# A minibinder for the sheet face of an Oxalobacteraceae ester cyclase

The binder covers a face of the ester cyclase built mostly from β-strands, where aliphatic and aromatic side chains lie among polar ones, bordered by loops and a short stretch of helix. The binder, 82 residues long, meets this surface with four strands and a loop. All structures and effects described here are computational predictions, evaluated at the interface rather than measured.

Target sequence: MPAITPPLEPNATLVADFMQAVWAEGNPDRIDAFVGAGFVDHAYTSADRSGHANMVRIFSSAFSGAAHVIEQCVAQHDMVIVRLRVTARHTGQFRDIAATGNAIDVTQYRTFRIADGRIAEHWALFDTAGLLRQLQPALAAAPGACAVK

Starting binder: SSRVEQAEALIAEVREAARRRDPDAALLALLLHQVGDLQVLAYVLRDDDDDDPRLAFVVQDEDGRLREFESARAFLDWLRSQ

The predicted pose of the binder on its target:
């Protein structure tokens, strides 16, 4: 069972379902069930749903066994913020970095504006520096700490 | 103004709006803000104490590193140490 979604807040439920169907299951084809016709994405270079879908594909091609766990959810008025713990294994190409096999465990925040029961706008803060540190060889570790977190 | 002064102004504005239960306080707190060269997200966490709304912060610097602060004081202390 999901541990986070209060069943009585409809906007938070919509966002939790979006995160599960699209990101946790790695299925960008599910985006259309959640976003409105005028969807604007402020987080990615292409500000439309095809840009969002492309980011789902990029992540899913590089990382396997992913979990996107909502650890905190604030829903007020037409806005939802979620803090996510994103865990996976680095099993494919990511940017210029070939698969390392490393586990990742990073924090992400996403903010959503909801209109007419659909996601209208999206923002994100992703711990990119933390991710890239986790994809480095064991150079950053103390003696004896190979790929240990 | 300096990063600290901009952060203090943001904190004061969000806190005051939240105390008044202004509908715009949720929107103001939920949007990304620019504080100097930092992107800042504030949370207004409702509780039973209307006089002192709880604030938490997420800060993203230009290198993309995230830092979390459980209070305005923790956020300001960190800024002052930079």
């Amino acid at each position: 069972m999901p541990a986070i979604t209060p069943p009585l807040e409809p906007n938070a439920t919509l966002v939790a379902d979006f995160m599960q169907a699209v990101w946790a299951e790695g299925n960008p084809d599910r985006i259309d069930a959640f976003v409105g016709a005028g969807f604007v994405d402020h987080a990615y270079t292409s500000a439309d749903r095809s840009g969002h879908a492309n980011m789902v594909r990029i992540f899913s091609s590089a990382f396997s066994g992913a979990a996107h766990v909502i650890e905190q959810c604030v829903a007020q008025h037409d806005m939802v913020i979620v803090r996510l713990r994103v865990t996976a294994r680095h099993t494919g190409q990511f940017r210029d970095i070939a698969a390392t096999g490393n586990a990742i465990d990073v924090t992400q925040y996403r903010t959503f504006r909801i209109a007419d029961g659909r996601i209208a706008e999206h923002w994100a803060l992703f711990d990119t520096a933390g991710l890239l540190r986790q994809l480095q060889p064991a150079l950053a570790a103390a003696p004896g700490a190979c790929a240990v977190k | 103004s300096s990063r600290v002064e901009q952060a203090e102004a943001l904190i004061a504005e969000v806190r005051e709006a939240a105390r008044r239960r202004d509908p715009d306080a949720a929107l103001l707190a939920l949007l990304l803000h620019q504080v100097g060269d930092l992107q800042v997200l504030a949370y207004v966490l409702r509780d039973d104490d209307d006089d002192d709304p709880r604030l938490a912060f997420v800060v993203q610097d230009e290198d993309g590193r995230l830092r979390e602060f459980e209070s305005a004081r923790a956020f300001l202390d960190w800024l002052r140490s930079q």

Each mutant is compared with the reference, the best design up to that point. Mutations always refer to the binder.

## L41E and E68L

This mutant is computed to be unfavorable. In the reference, binder Leu41 packs against target Tyr109 and Leu125, while binder Glu68 forms a salt bridge with target Arg83 and a hydrogen bond with Tyr109. The mutant has no reliable pose. Putting charge on a hydrophobic patch and removing a salt bridge could each be costly, and the starting design remains the reference.

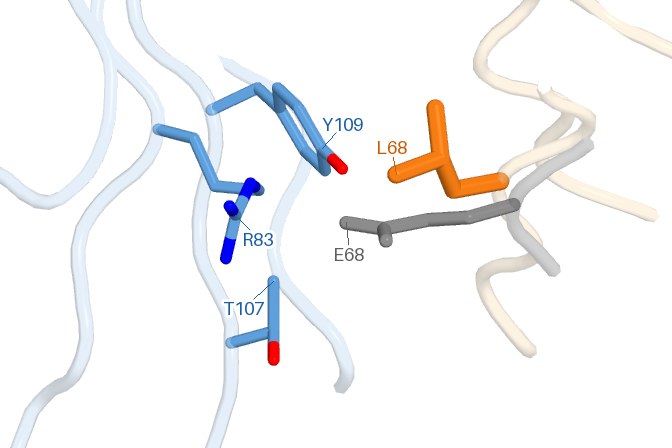
E68L near target Arg83, Thr107 and Tyr109, with the mutant laid onto the earlier pose (old side chain gray, new one orange, target residues blue). Only one of the repeated predictions is pictured each time, with dashes for its possible hydrogen bonds; the text follows the consensus of the predictions, so the two can differ.

## L32Y

L32Y is computed to be strongly favorable and becomes the reference. Binder Leu32 touches only target Leu125, whereas tyrosine also packs on Trp123 and Thr111 and hydrogen-bonds to the latter. Its ring seems to fill a space that leucine cannot span. Elsewhere, binder Gln60 gains a hydrogen bond to target Thr128, and binder Gly64 gains backbone bonds to Thr128 and Ala129, though binder Leu41 loosens from Leu125.

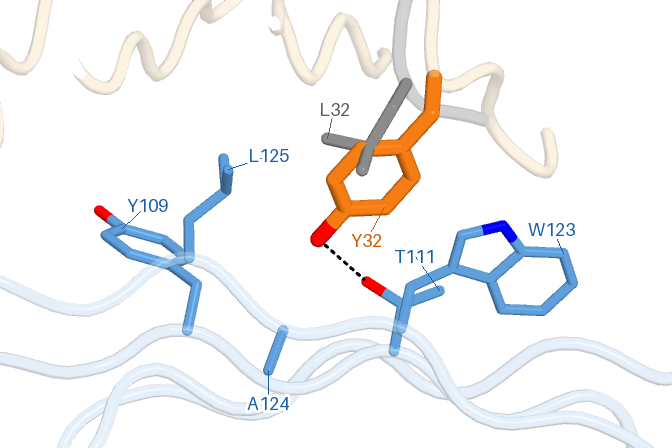
L32Y with target Thr111, Trp123 and Leu125.

## E68R

Reversing this charge is computed to be unfavorable. Binder Arg68 hydrogen-bonds to target Gln72, but gives up glutamate's contacts with Tyr109 and brings a positive charge close to Arg83. Repulsion in place of a salt bridge is the likely cost, and Glu68 stays.

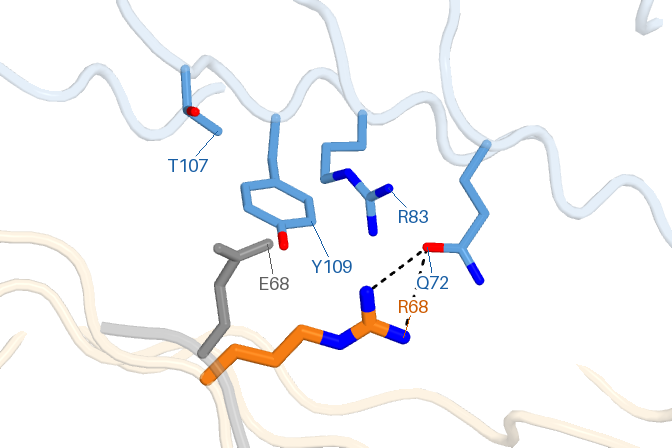
E68R with target Gln72, Arg83 and Tyr109.

## R21E and Y43F

Together these mutations are computed to be favorable, and both carry forward. In the binder's loop, Arg21 has no stable partner, while Glu21 hydrogen-bonds to target His77. Binder Phe43 packs on target Ile81 as tyrosine does, suggesting that the hydroxyl is dispensable. The gain cannot be assigned to either alone.

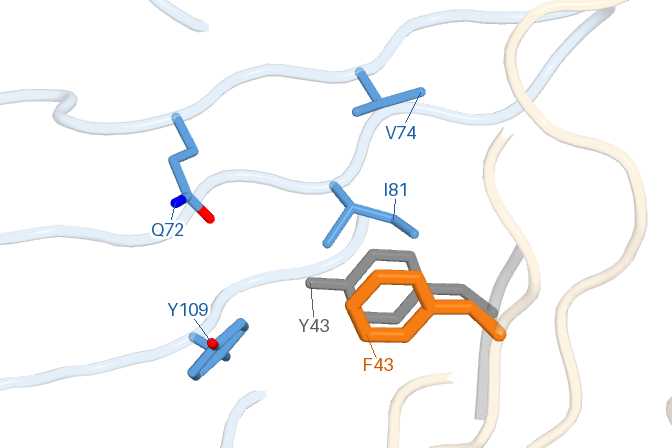
Y43F with target Val74, Ile81 and Tyr109.

## Q60E and L66I

The pair is computed to be strongly unfavorable and is dropped. In the reference, binder Gln60 hydrogen-bonds to target Thr128 and the Phe126 backbone. Binder Leu66 packs across target Thr107, Tyr109 and Leu125 through Asp127. No dependable pose emerges for the mutant. Glutamate lacks the amide's hydrogen-bond donor, and isoleucine branches closer to the backbone, so either could disturb this region.

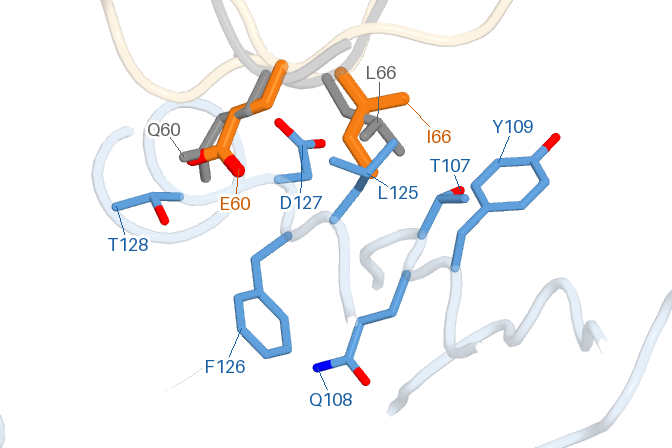
Q60E and L66I with target Tyr109, Leu125, Phe126, Asp127 and Thr128.

## P23G and E68Q

This combination is computed to be strongly unfavorable, leaving the reference unchanged. Binder Gln68 hydrogen-bonds to target Gln72, Arg83 and Tyr109, but cannot form glutamate's salt bridge. Binder Pro23 has no steady contact, and Gly23 only grazes target His77. The pose shifts, and the binder's loop loses its bonds to target Gln76 and His77. Lost charge, added flexibility or both may be responsible.

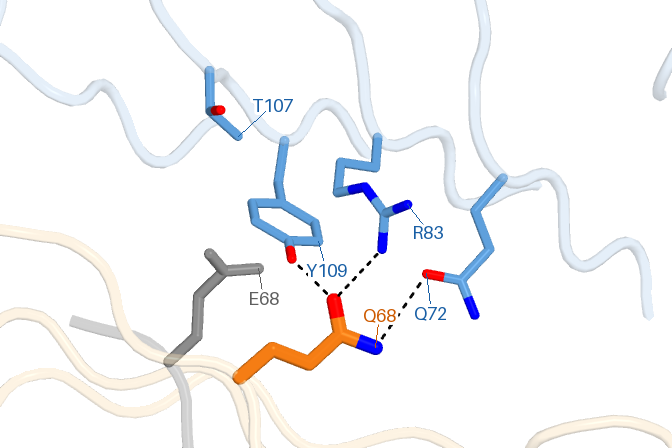
E68Q with target Gln72, Arg83 and Tyr109.

## A25S and L41I

These conservative mutations are computed to be unfavorable and are not kept. Binder Ile41 packs on target Tyr109 and Leu125, which leucine only brushes, while binder Ser25 loses alanine's light touch on target Gln76. Elsewhere, binder Leu45 leaves target Val74, and binder Leu66 loses its backbone bond to target Asp127. Closer packing at one position may come at the expense of the wider fit.

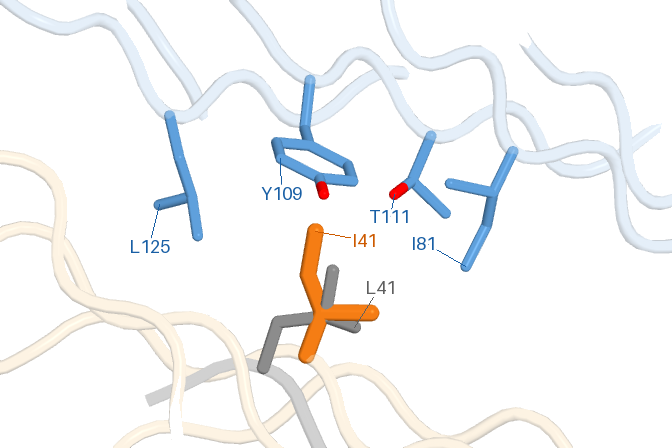
L41I with target Tyr109, Thr111 and Leu125.

## A25L and F43H

This mutant is computed to be strongly unfavorable and is set aside. Binder Ala25 lies lightly against target Gln76 and binder Phe43 rests on target Ile81, but after mutation the complex cannot be placed with confidence. Polar histidine may suit Ile81 poorly, or leucine may crowd the loop.

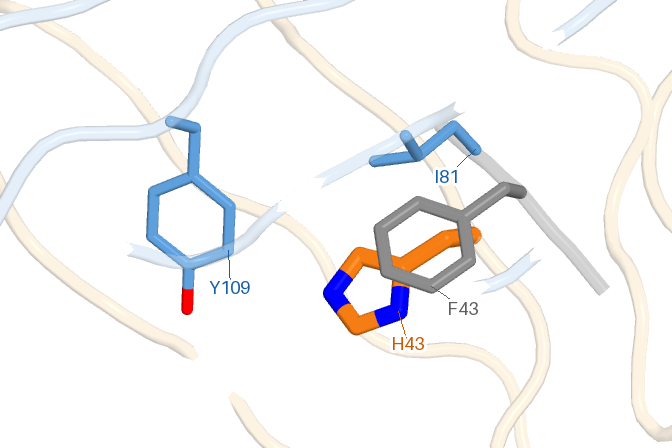
F43H with target Ile81 and Tyr109.

## L45Y

Tyrosine here is computed to be favorable, giving a new reference. Both leucine and tyrosine at binder position 45 pack on target Val74. The differences appear elsewhere, as binder Leu30 gains packing on target Met79 and binder Leu41 on target Ile81. The larger side chain may seat the binder's sheet better.

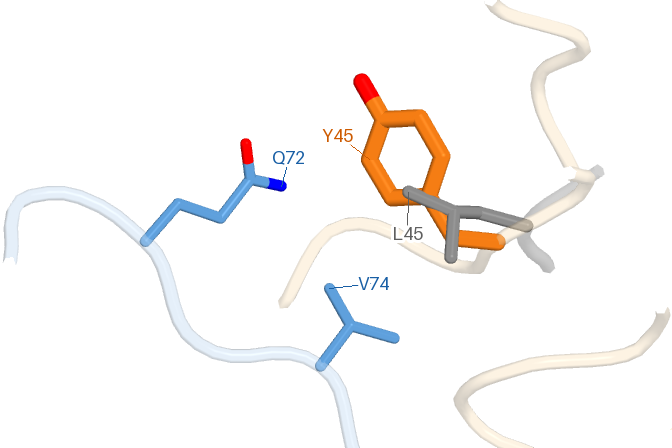
L45Y with target Gln72 and Val74.

## Y45F

Removing the hydroxyl is computed to be unfavorable, so tyrosine stays. Binder Phe45 loses steady contact with target Val74, and the binder's Ala25 and Ala26 lose their hold on target Gln76. A ring alone appears insufficient, although Tyr45 shows no hydrogen bond to the target that would explain why.

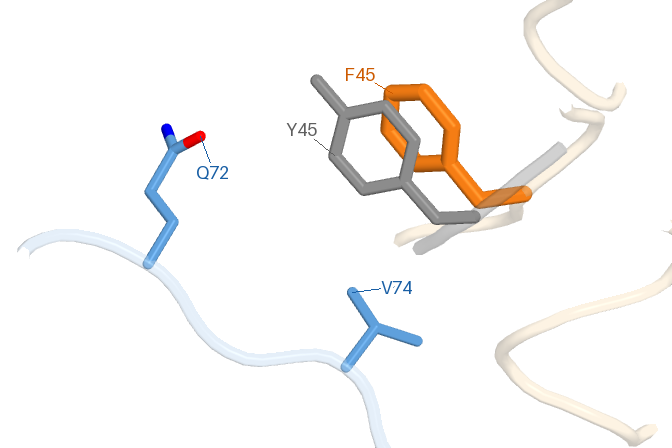
Y45F with target Gln72 and Val74.

## L30A and Y45P

These two are computed to be unfavorable together, and the reference stands. Binder Ala30 gives up leucine's packing on target Met79, Ile81 and Thr111, and binder Pro45 scarcely reaches target Val74. Loop contacts with target Gln76 and His77 also disappear. Proline, lacking a backbone NH, may distort its strand, but its share of the loss is not isolated.

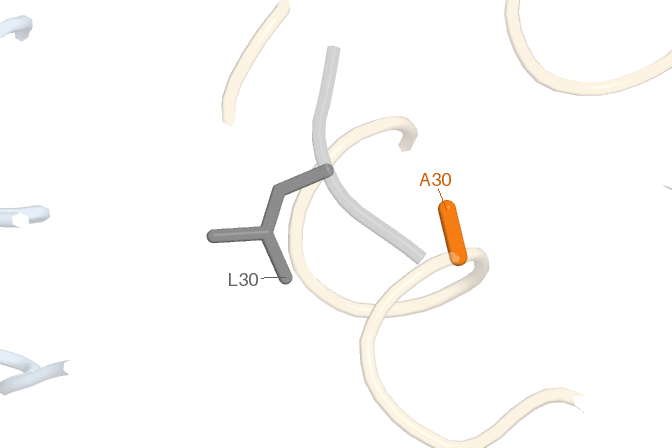
L30A, with the old binder laid onto the new pose and no target residue close enough to draw.

## L27Y and Q39M

The double mutant is computed to be unfavorable and goes no further. Binder Leu27 packs on target Val74 and Gln76, while tyrosine keeps only Val74, and the binder's Ala25 and Ala26 also let go of Gln76. At binder position 39, glutamine and methionine both just brush target Leu125. The contacts therefore suggest that the ring fits the loop poorly.

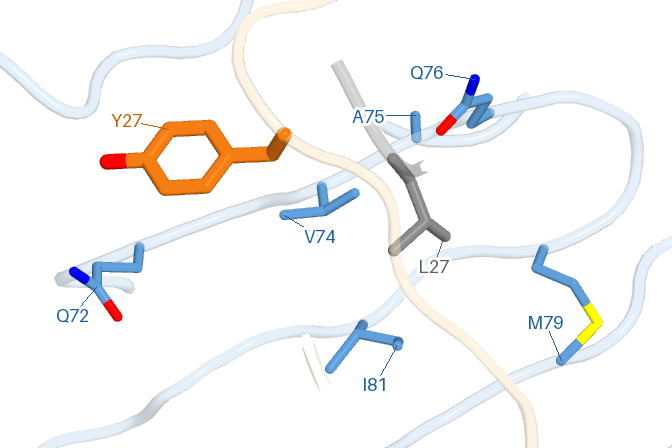
L27Y with target Val74, Gln76, Met79 and Ile81.

## A25H and Y32L

This pairing is computed to be strongly unfavorable, and neither mutation is retained. Binder His25 adds a hydrogen bond to alanine's packing on target Gln76, but the backbone bond from binder Ala26 is lost. Binder Leu32 keeps none of tyrosine's packing on target Thr111, Trp123 and Leu125. Given the effect of L32Y alone, the reversion probably accounts for much of the loss.

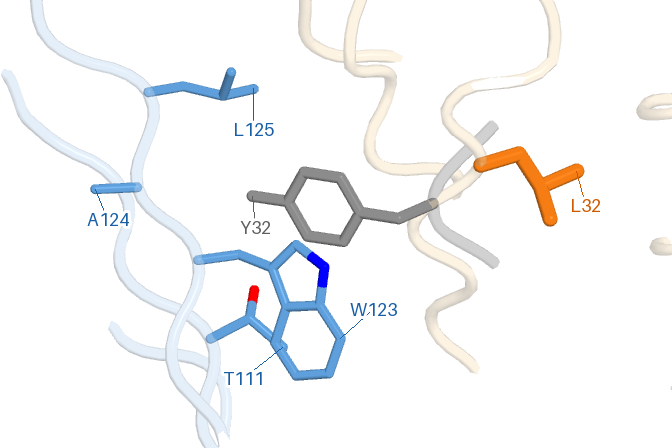
Y32L with target Thr111, Trp123 and Leu125.

## A26V and L41A

The result is computed to be strongly unfavorable, and the reference holds. Binder Val26 preserves alanine's backbone bond to target Gln76. Binder Ala41, however, loses leucine's packing on target Ile81 and Tyr109 and only skims Leu125, and binder Tyr45 leaves target Val74. A gap at position 41 is plausible, though valine may contribute.

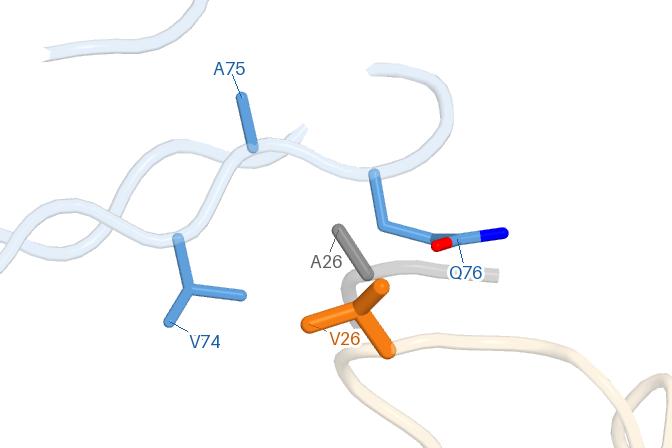
A26V with target Val74, Ala75 and Gln76.

## L28Y and L30A

This mutant is computed to be favorable and becomes the reference. Neither leucine nor tyrosine at binder position 28 steadily contacts the target. Binder Ala30 trades leucine's packing on target Met79, Ile81 and Thr111 for a faint touch on Ile81. The contacts do not explain the gain, but Leu30 is evidently dispensable in this setting.

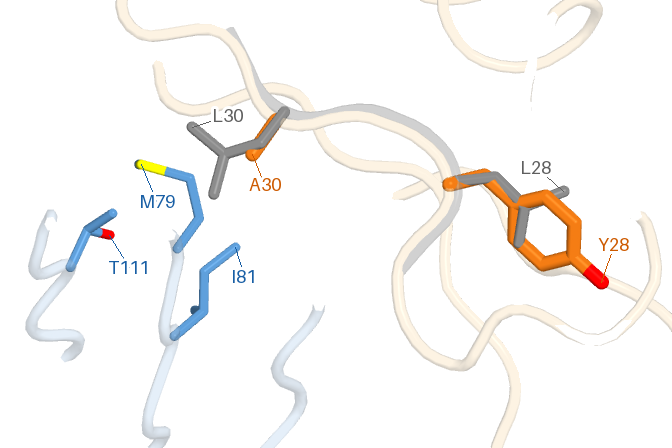
L28Y and L30A with target Met79, Ile81 and Thr111.

## L55I and L66A

These mutations are computed to be strongly unfavorable and are discarded. No credible pose is found. Binder Leu55 has no steady target contact, whereas binder Leu66 spans target Thr107, Tyr109 and Leu125 through Asp127. Truncating Leu66 is the likelier cause, although an effect of Ile55 on the fold remains possible.

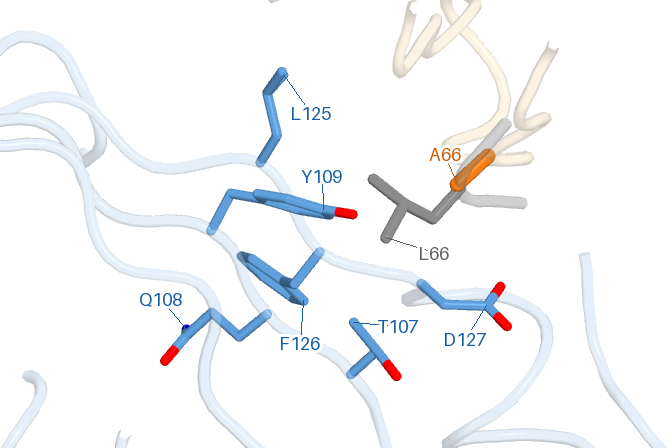
L66A with target Thr107, Tyr109, Leu125, Phe126 and Asp127.

## Y45L

Returning to leucine is computed to be strongly unfavorable, so Tyr45 remains. Binder Leu45 only grazes target Gln72 and Val74, and the binder's loop loses contacts with target Gln76 and Ile81. As with phenylalanine, the loop loosens, suggesting that tyrosine helps position it.

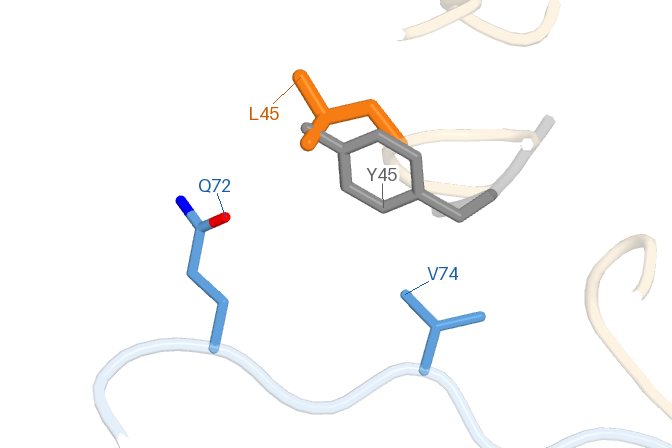
Y45L with target Gln72 and Val74.

## The resulting design

The best design carries R21E, L28Y, L30A, L32Y, Y43F and L45Y. It is computed to be strongly favorable relative to the start, with a confidently predicted interface.

Final binder: SSRVEQAEALIAEVREAARREDPDAALYAALYHQVGDLQVLAFVYRDDDDDDPRLAFVVQDEDGRLREFESARAFLDWLRSQ

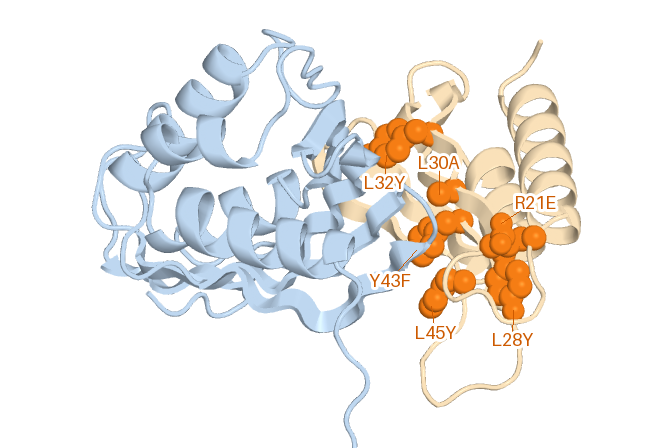
The final complex, with the target pale blue, the binder pale orange and side chains that differ from the start as orange spheres.

## What this target wants

The predictions favor tyrosine at binder position 32, against target Thr111, Trp123 and Leu125, and at position 45, over target Val74. Leucine does worse at both, as does phenylalanine at 45. They also favor a negative charge at binder position 68, facing target Arg83 and Tyr109, where arginine is best avoided.

Other preferences rest on paired mutations and are less certain. Binder Leu66 and Gln60, together with the Gly64 backbone, hold the target stretch from Leu125 to Ala129. Hydrophobic Leu41 and Phe43 on the binder cover target Ile81. In the binder's loop, Glu21 reaches target His77, while Ala25, Ala26 and Leu27 settle against target Gln76.

The predictions argue against shrinking binder positions 41 or 66, putting polar groups at 41 or 43, or enlarging loop positions 25 to 27. An added local contact is a poor guide by itself, since several unfavorable mutants gain one while losing others across the interface.